# Designing a minibinder against ribosomal protein uL6, one mutation at a time

The target is uL6, a protein of the large ribosomal subunit, here from bacteria; the sequence used may be a single domain of it. No binding has been measured for anything below: every structure and every outcome is a computed prediction.

Target sequence: MSKLARKPIQLPNNVKFSYENNIVKVEGPKGSLQLEVKMAKYVEITTENNLVFVKRKEESKEGRMYQGLYYALIKNMVIGVSEGYKKVLEIVGVGYQASLQGSDKLVLKLGFSHPVIFDIPKGITITLDQKGQQITVSGIDKYLVGETAAKIRSIKPPEPYKGTGIKYKDEHIIRKPGKAAIVGAAGGGKK

The site is built mostly from target helices. One stretch, from Lys61 to Asn76, mixes charged residues (Lys61, Glu62, Arg64, Lys75) with greasy or aromatic ones (Met65, Tyr66, Leu69, Ala72, Leu73). Beside it lies a second patch, Asp141 to Glu147, centered on Tyr143. Lys87 and Tyr168 sit on nearby strands.

The binder is an 84-residue minibinder:

Starting design: EEDGEDFFDELIDVFEELLEKEEGFGIEELDALMELMEKIAKAESSDEVEDVLEEAEEKYEDDPNFRKYIKILQEALQKAEERQ

Predicted starting complex, target first:
Amino acid sequence: MSKLARKPIQLPNNVKFSYENNIVKVEGPKGSLQLEVKMAKYVEITTENNLVFVKRKEESKEGRMYQGLYYALIKNMVIGVSEGYKKVLEIVGVGYQASLQGSDKLVLKLGFSHPVIFDIPKGITITLDQKGQQITVSGIDKYLVGETAAKIRSIKPPEPYKGTGIKYKDEHIIRKPGKAAIVGAAGGGKK
Amino acid sequence: EEDGEDFFDELIDVFEELLEKEEGFGIEELDALMELMEKIAKAESSDEVEDVLEEAEEKYEDDPNFRKYIKILQEALQKAEERQ
Repeated sequence: MSKLARKPIQLPNNVKFSYENNIVKVEGPKGSLQLEVKMAKYVEITTENNLVFVKRKEESKEGRMYQGLYYALIKNMVIGVSEGYKKVLEIVGVGYQASLQGSDKLVLKLGFSHPVIFDIPKGITITLDQKGQQITVSGIDKYLVGETAAKIRSIKPPEPYKGTGIKYKDEHIIRKPGKAAIVGAAGGGKK
Repeated sequence: EEDGEDFFDELIDVFEELLEKEEGFGIEELDALMELMEKIAKAESSDEVEDVLEEAEEKYEDDPNFRKYIKILQEALQKAEERQ
């Protein structure tokens, strides 16, 4: 039995939830999101007081899978419209920095021949620290925030020896280990 | 012989954790994961689930973040099989 069948989603007092015509709508202080429940034949979504229940309509593999999917998606929507999501990126490297051009463009000086201009998606707010070394990507849509942060990082991912580039703030750079990649026996570099 | 519900429960738990906890998880990865989990739900055995996961590795070979998620699912399947 899926553990998810027993966990309701708690709605904060400032979040409104509706489910009509297979569309979940969630509204909170930071904005609104909606989700089409395309596999509504597998799930029943109900509210009781400030709790949202995602139950399966059938006892099947698909029923369990879609119950878990829509539970997680709705929970993320509730968090997004109430608290929001953010990802913090760091720019590492001498002379590297970010700046903003209006509210719709992020300009990155990353040691290339020209600055890189990144178009900021609708629904995303980017803020910078005073030095332009920390990039905060914010929004209510968890997946848009994550995608935007990943795209920015991909412009110049951390280099494996010096660690220069754009990294997530909490990312530990996996350096290319000379010995660790070939150590497999006897724990000792024996030959 | 029959795959118990245990390995599906493990995969569902991992799937929910990926959706809730993984940072950098974007719209394209969500769509890919939804398609992958639909195929897993239709699979009739753990061998079929392994095949589905291998096909996804090939389909998304140019997406290292999504390949990470596939590997996490493969590890969960292996752990579930080791308990039996």

Two of its helices do most of the work. On helix 1, Phe15 and Leu19 pack on the target's Leu69, while Asp9 forms a salt bridge with Arg64. On helix 2, Ile27 and Leu30 pack around Tyr143, and Met37 sits on Met65. In the loop between the helices, Glu23 pairs with Lys87.

Each mutant below is compared with the reference, the best design so far. A mutant becomes the new reference only if it is predicted to bind better.

## Asp9Leu + Ile12Tyr + Glu23Tyr + Glu38Ser

Predicted affinity for uL6 is maintained, roughly level with the reference, which stays in place. On helix 1, Leu9 still packs on the target's Arg64 but gives up the salt bridge Asp9 made. Tyr12 keeps Ile12's packing on Arg64 and Met65, and its side chain adds a hydrogen bond to the backbone of Arg64. In the loop, Tyr23 trades Glu23's salt bridge with Lys87 for packing on Tyr85. On helix 2, Ser38 loses Glu38's packing on Tyr66. Gains and losses may simply offset each other, and the four mutations can't be separated.

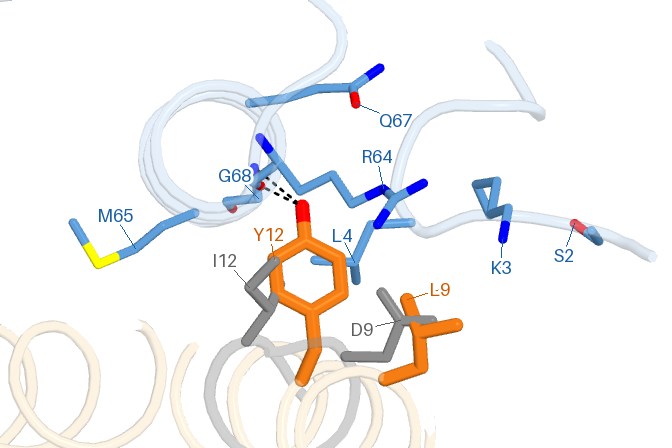
Close-up of Asp9Leu and Ile12Tyr near target residues Arg64 and Met65, with the old side chains in gray, the new ones in orange and the target's residues in blue. Dashes in these pictures mark polar contacts in a single prediction; the text goes by what most predictions agree on, which may be fewer bonds.

## Glu22Met + Met37Leu

Here's my read on this pair: probably a loss in affinity, and a large one. Glu22, in the loop, has only a light contact with the target's Lys142, and Met22 adds little beyond a brush with Ala72. On helix 2, Met37 packs on Met65, while Leu37 makes only slight contact there. The whole binder also shifts on the target, so these local changes don't show which mutation is responsible. The reference is unchanged.

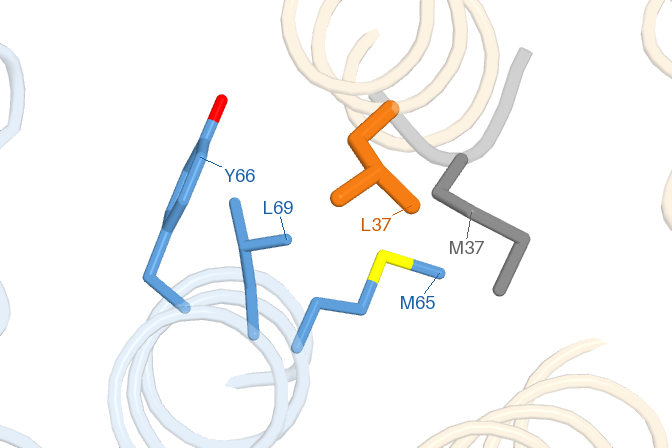
Close-up of Met37Leu with target residues Met65, Tyr66 and Leu69.

## Glu38Leu

The mutant is expected to equal the reference in binding uL6, so the reference stays. Glu38 sits on helix 2 and packs on the target's Tyr66; Leu38 packs on neighboring Met65 instead. Nearby, Ala41 picks up contact with Lys61. One modest contact replaces another, which probably explains the level result.

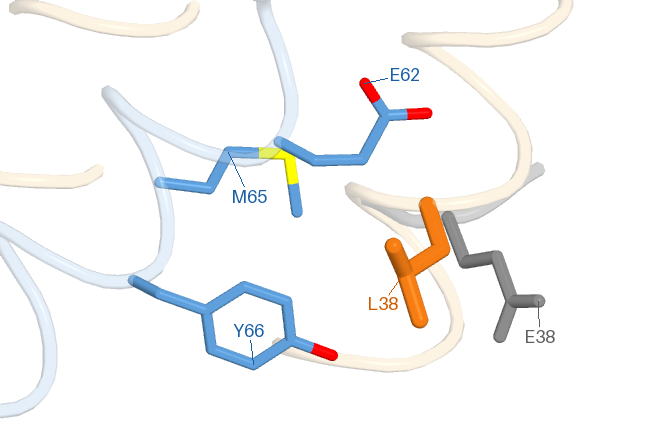
Close-up of Glu38Leu with target residues Glu62, Met65 and Tyr66, the old binder laid onto the new pose.

## Met37Ala

This mutation likely makes the binder looser than the reference, which is kept. Met37 packs on the target's Met65 from helix 2, and Ala37 still does. The contact survives in name, but alanine is much smaller, so it probably buries less greasy surface against Met65.

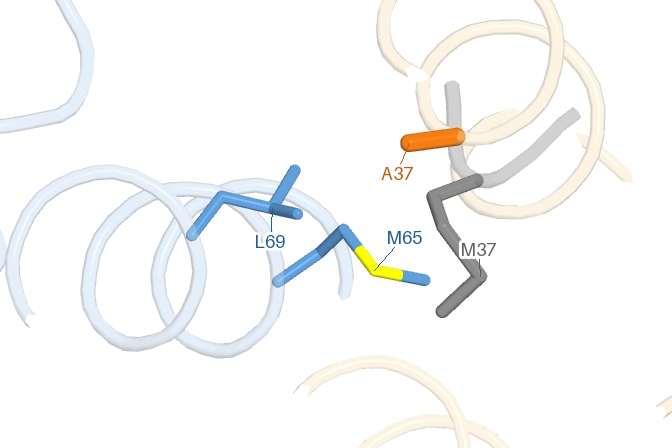
Close-up of Met37Ala with target residues Met65 and Leu69.

## Glu22Asp

The predicted binding outcome, with the reference as the point of comparison, is a wash. Glu22 only grazes the target's Lys142 from the loop; Asp22 makes a backbone hydrogen bond to it. Both side chains carry a negative charge near a positive lysine, so the change is probably too mild to matter much. The reference stays.

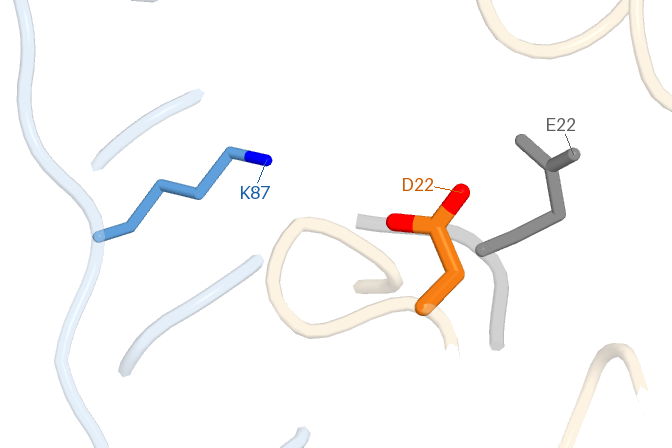
Close-up of Glu22Asp with target residue Lys87.

## Ile27Tyr

The predicted binding call for Ile27Tyr is a gain, and this mutant becomes the new reference. At the start of helix 2, Ile27 packs on the target's Tyr143 and Leu144, and its backbone bonds to Glu147. Tyr27 keeps the packing, extends it to Asp141 and Glu147, and adds a hydrogen bond to Asp141. Tyrosine probably suits this patch because it offers both an aromatic ring and a polar hydroxyl, where isoleucine offers only grease.

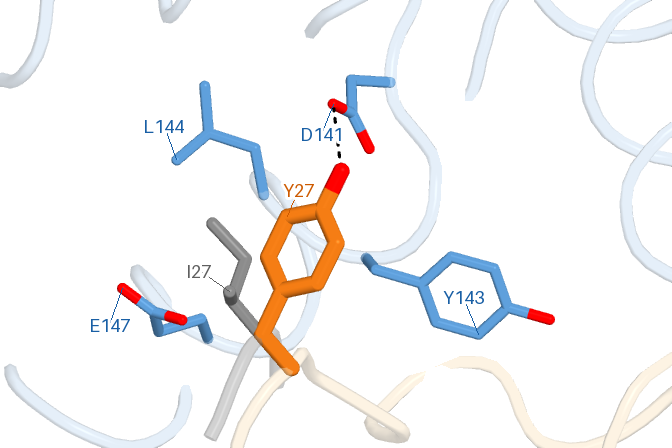
Close-up of Ile27Tyr with target residues Asp141, Tyr143, Leu144 and Glu147.

## Leu19Ile

Predicted affinity is maintained relative to the Tyr27 reference, which stays. Leu19, on helix 1, packs on the target's Leu69 and Ala72, and its backbone bonds to Asn76, Lys142 and Tyr143. Ile19 keeps Ala72, swaps Leu69 for Tyr143, and loses the backbone bond to Lys142. The two side chains are similar in size and greasiness, which probably keeps the result level.

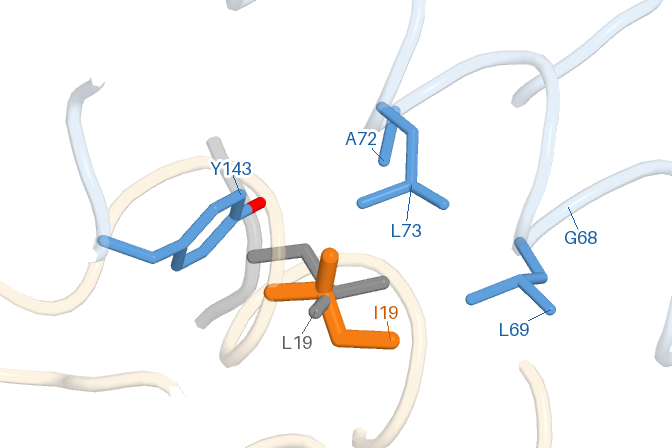
Close-up of Leu19Ile with target residues Leu69, Ala72 and Tyr143.

## Phe15Leu + Leu30Ala

My read on this double mutant: probably a loss in affinity, and a large one. In the reference, Phe15 packs on the target's Met65 and Leu69 from helix 1, and Leu30 packs on Tyr143 from helix 2. With both changed, the prediction no longer settles on a trustworthy bound arrangement, so there are no new contacts to read. Both mutations trim hydrophobic bulk, a likely cause, but their shares are unknown. The reference holds.

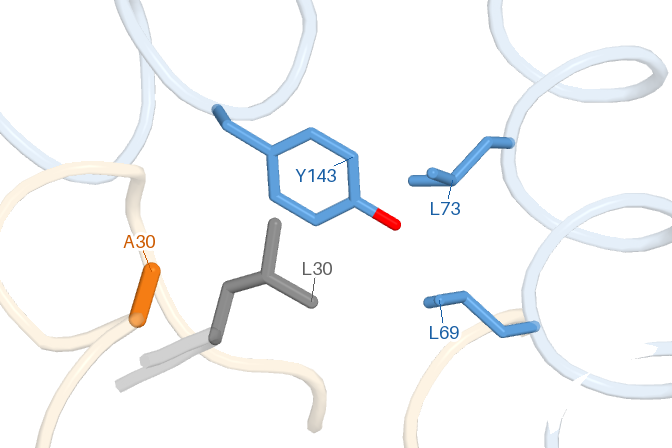
Close-up of Leu30Ala with target residues Leu69, Leu73 and Tyr143, the mutant laid onto the earlier design's pose.

## Leu19Phe

The mutant is expected to fall short of the reference, which remains. Phe19 still packs on the target's Leu69 but loses Ala72, and of Leu19's backbone bonds only the one to Asn76 is left. The larger, rigid ring is probably harder to accommodate here than leucine.

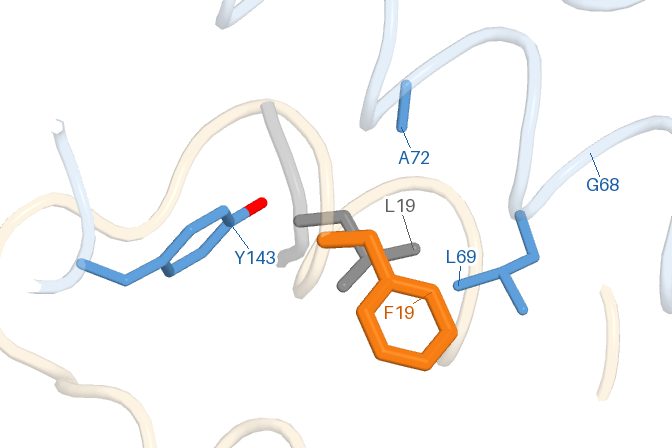
Close-up of Leu19Phe with target residues Gly68, Leu69, Ala72 and Tyr143.

## Glu22Asp + Ala41Val

Together these mutations likely make the binder tighter than the reference, and both are carried forward. Near the end of helix 2, Ala41 barely meets the target's Lys61; Val41 packs on Lys61, Glu62 and Met65. In the loop, Asp22 loses the backbone bond Glu22 made to Lys142. Glu22Asp alone was predicted to be neutral in the starting design, which suggests that valine's extra greasy surface supplies most of the gain, though the background has since changed.

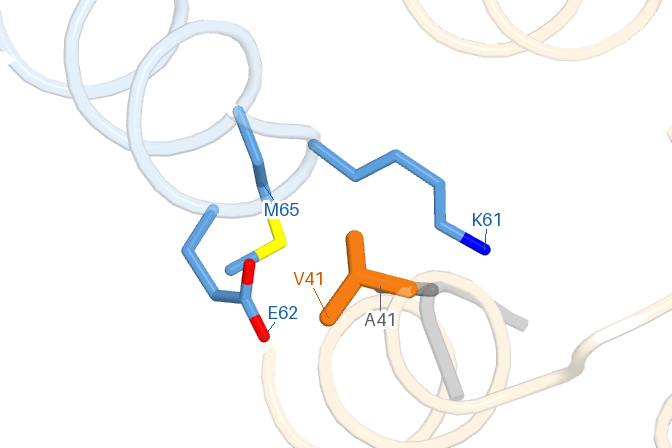
Close-up of Ala41Val with target residues Lys61, Glu62 and Met65.

## Phe15Ile + Glu38Pro

The predicted outcome against the new reference is a loss, and a large one. Phe15 packs on the target's Met65 and Leu69; Ile15 only grazes Met65. Glu38 packs on Met65 and hydrogen-bonds to Tyr66, whereas Pro38 has just a faint contact with Tyr66. Proline also tends to disrupt a helix, and position 38 lies within one. Either mutation could be costly, and the pair doesn't say which dominates.

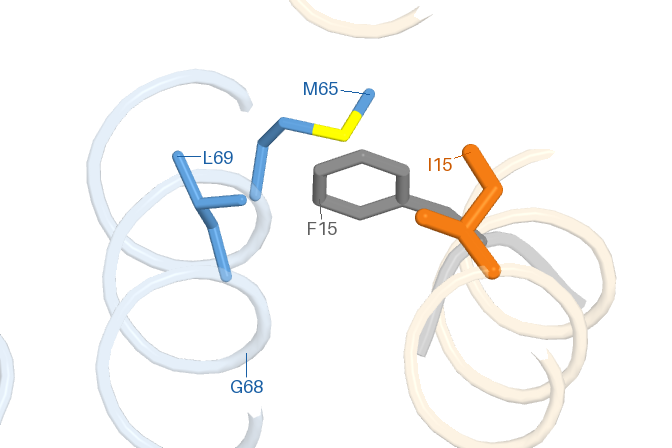
Close-up of Phe15Ile with target residues Met65, Gly68 and Leu69.

## Ile12Ala + Phe15Ile + Glu23Pro + Glu38Pro

The predicted binding call is again a large loss, and the reference stands. Ala12 still packs on the target's Met65, as Ile12 does, and Ile15 keeps Met65 but loses Leu69. In the loop, Pro23 packs on Lys87, which Glu23 barely reaches. Pro38 again gives up the hydrogen bond to Tyr66. Phe15Ile and Glu38Pro are shared with the previous mutant, so they are natural suspects, but the other two can't be cleared.

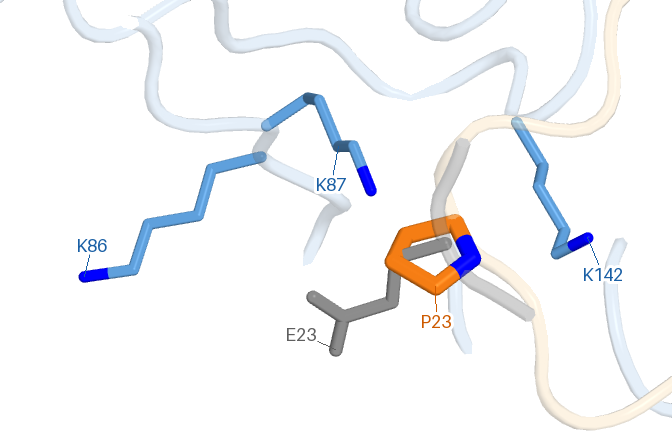
Close-up of Glu23Pro with target residues Lys86, Lys87 and Lys142.

## Phe8Tyr + Gly26Ala

Predicted affinity decreases relative to the reference, which stays. On helix 1, Phe8 packs on the target's Lys61 and Arg64; Tyr8 keeps only Lys61. In the loop, Ala26 packs on Glu147, where Gly26 had only light contacts. Leu19 also loses its backbone bond to Tyr143. The contacts are mixed and don't clearly explain the drop or assign it to one mutation.

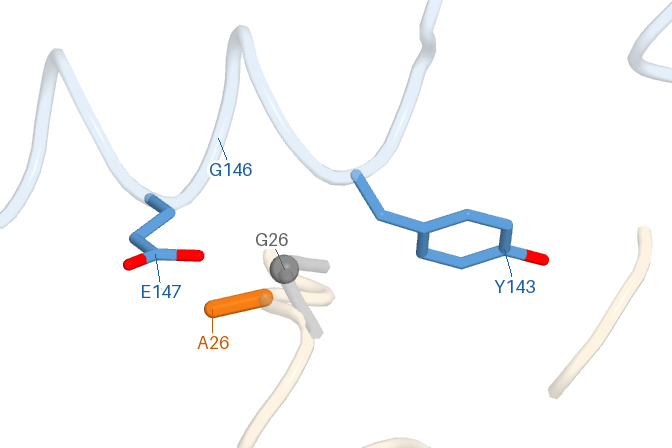
Close-up of Gly26Ala with target residues Tyr143, Gly146 and Glu147.

## Leu19Trp + Glu38Ile

My read here: probably a loss in affinity, and a large one. Trp19 packs on the target's Gly68, Leu69 and Ala72, yet keeps only the backbone bond to Lys142. Ile38 loses the hydrogen bond to Tyr66, and elsewhere Phe15 lets go of Leu69. Tryptophan is probably too bulky for this spot, in line with the weaker prediction for Phe19, but Ile38 may contribute. The reference is unchanged.

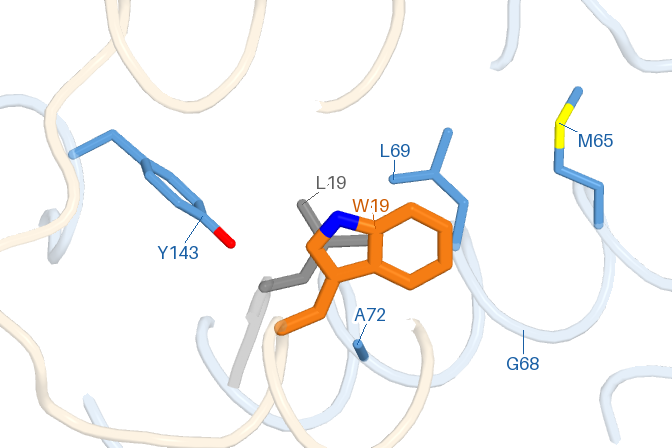
Close-up of Leu19Trp with target residues Met65, Gly68, Leu69, Ala72 and Tyr143.

## Asp6Trp + Ile12Thr + Glu16Arg + Glu20Asp

This mutant is expected to fall far short of the reference. Binder residue 6 has no lasting contact with the target either way. On helix 1, Thr12 loses Ile12's packing on Met65. Glu16 makes a salt bridge with the target's Arg6; Arg16 puts a like charge there instead. Asp20 loses Glu20's salt bridge with Lys75 and its backbone bond to Lys142. Lost charge pairing is a probable factor, though the four mutations remain entangled. The reference stays.

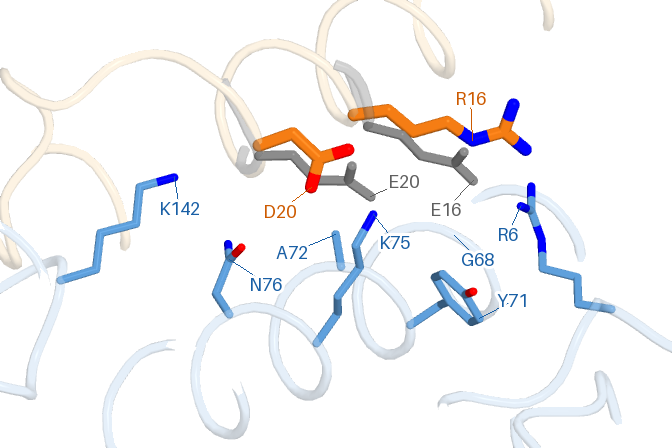
Close-up of Glu16Arg and Glu20Asp with target residues Arg6, Gly68, Ala72, Lys75 and Lys142.

## Tyr27Asp

This mutation likely makes the binder looser than the reference, which is kept. Tyr27's packing and its hydrogen bond to the target's Asp141 disappear. Asp27 gains a backbone bond to Glu147, but its negative charge now sits close to both Asp141 and Glu147. That repulsion, with the loss of the ring, probably accounts for the drop.

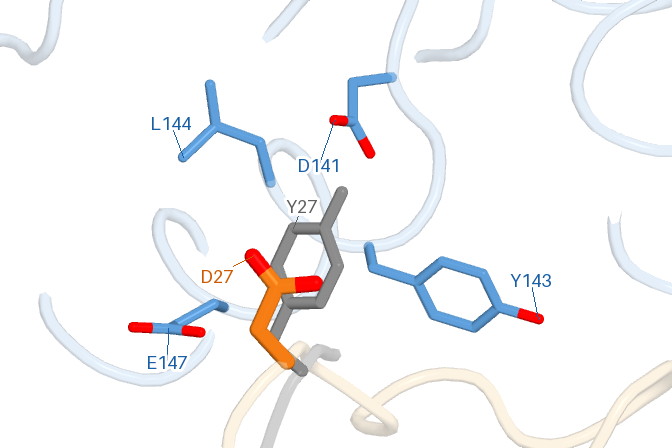
Close-up of Tyr27Asp with target residues Asp141, Tyr143, Leu144 and Glu147.

## Gly24Asn

The predicted outcome, compared with the reference, is a wash. Gly24, in the loop, only skims the target's Lys87 and Gly146. Asn24 hydrogen-bonds to Lys87 and packs on Tyr168. Meanwhile Phe8 loses Arg64 and Tyr27 loses its packing on Glu147, which may cancel the benefit. The reference stays.

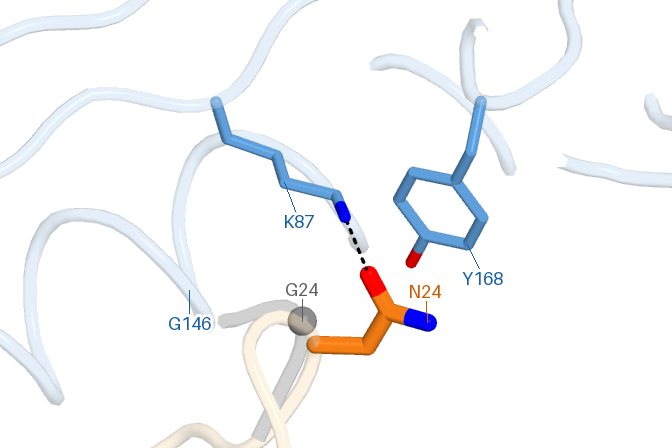
Close-up of Gly24Asn with target residues Lys87, Gly146 and Tyr168.

## Ile12Ala + Glu16Gln + Gly24Asn + Phe25Met

The predicted binding call is a gain, and all four mutations are carried forward. On helix 1, Ala12 packs on the target's Arg64 rather than Met65, and Gln16 keeps the packing on Gly68 while losing the salt bridge with Arg6. In the loop, Asn24 again bonds to Lys87 and packs on Tyr168, and Met25 stays on Tyr143 as Phe25 did. Asn24 alone was predicted to be neutral, so the gain probably depends on the other changes or on the combination; the contacts don't say which.

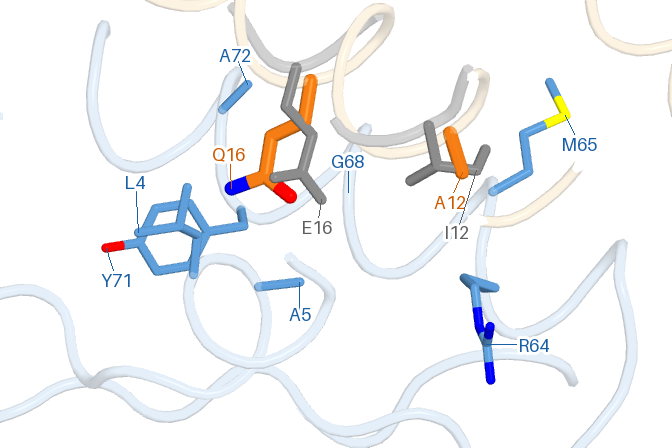
Close-up of Ile12Ala and Glu16Gln with target residues Arg64, Met65, Gly68, Tyr71 and Ala72.

## The final design

This last mutant is the overall best, predicted to bind far better than the starting design. It carries Ile12Ala, Glu16Gln, Glu22Asp, Gly24Asn, Phe25Met, Ile27Tyr and Ala41Val.

Final design: EEDGEDFFDELADVFQELLEKDENMGYEELDALMELMEKIVKAESSDEVEDVLEEAEEKYEDDPNFRKYIKILQEALQKAEERQ

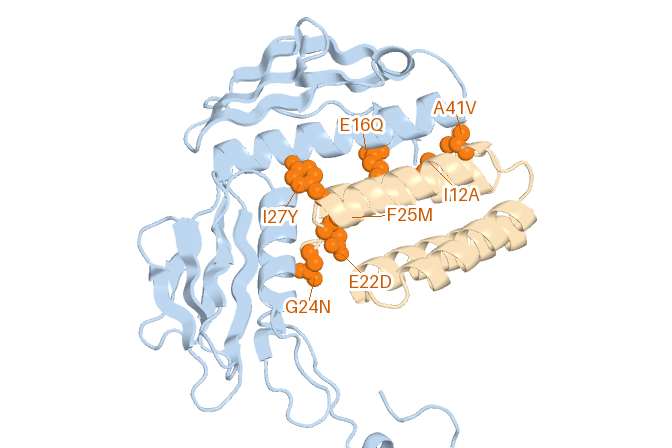
The whole final complex, with the target in pale blue, the binder in pale orange, and the side chains that differ from the start as orange spheres.

## What uL6 wants from a binder

The predictions favor a greasy core with polar contacts at its edges. Position 27 gives the clearest lesson: tyrosine, which can pack on the target's Tyr143 and bond to Asp141, is preferred over isoleucine and over aspartate, whose negative charge is poorly placed there.

Position 19 favors a mid-sized aliphatic side chain. Leucine and isoleucine look equivalent, phenylalanine looks worse, and tryptophan appears only in a much weaker double mutant. Position 37 favors methionine over alanine against Met65. Position 15 probably wants phenylalanine, and position 30 leucine, though their replacements were only tried in combinations. At position 41, valine is probably better than alanine.

Other positions look more forgiving. Position 38 accepts glutamate or leucine, but proline is best avoided within that helix. Position 22 tolerates glutamate or aspartate, and position 24 glycine or asparagine. Near the target's Arg6, position 16 can be glutamate or glutamine, while arginine is a risky choice. Glutamate at position 20 is worth keeping for its salt bridge with Lys75, though the evidence against aspartate comes from a crowded mutant. Position 12 is unsettled, since alanine appears in both a much weaker mutant and the final design.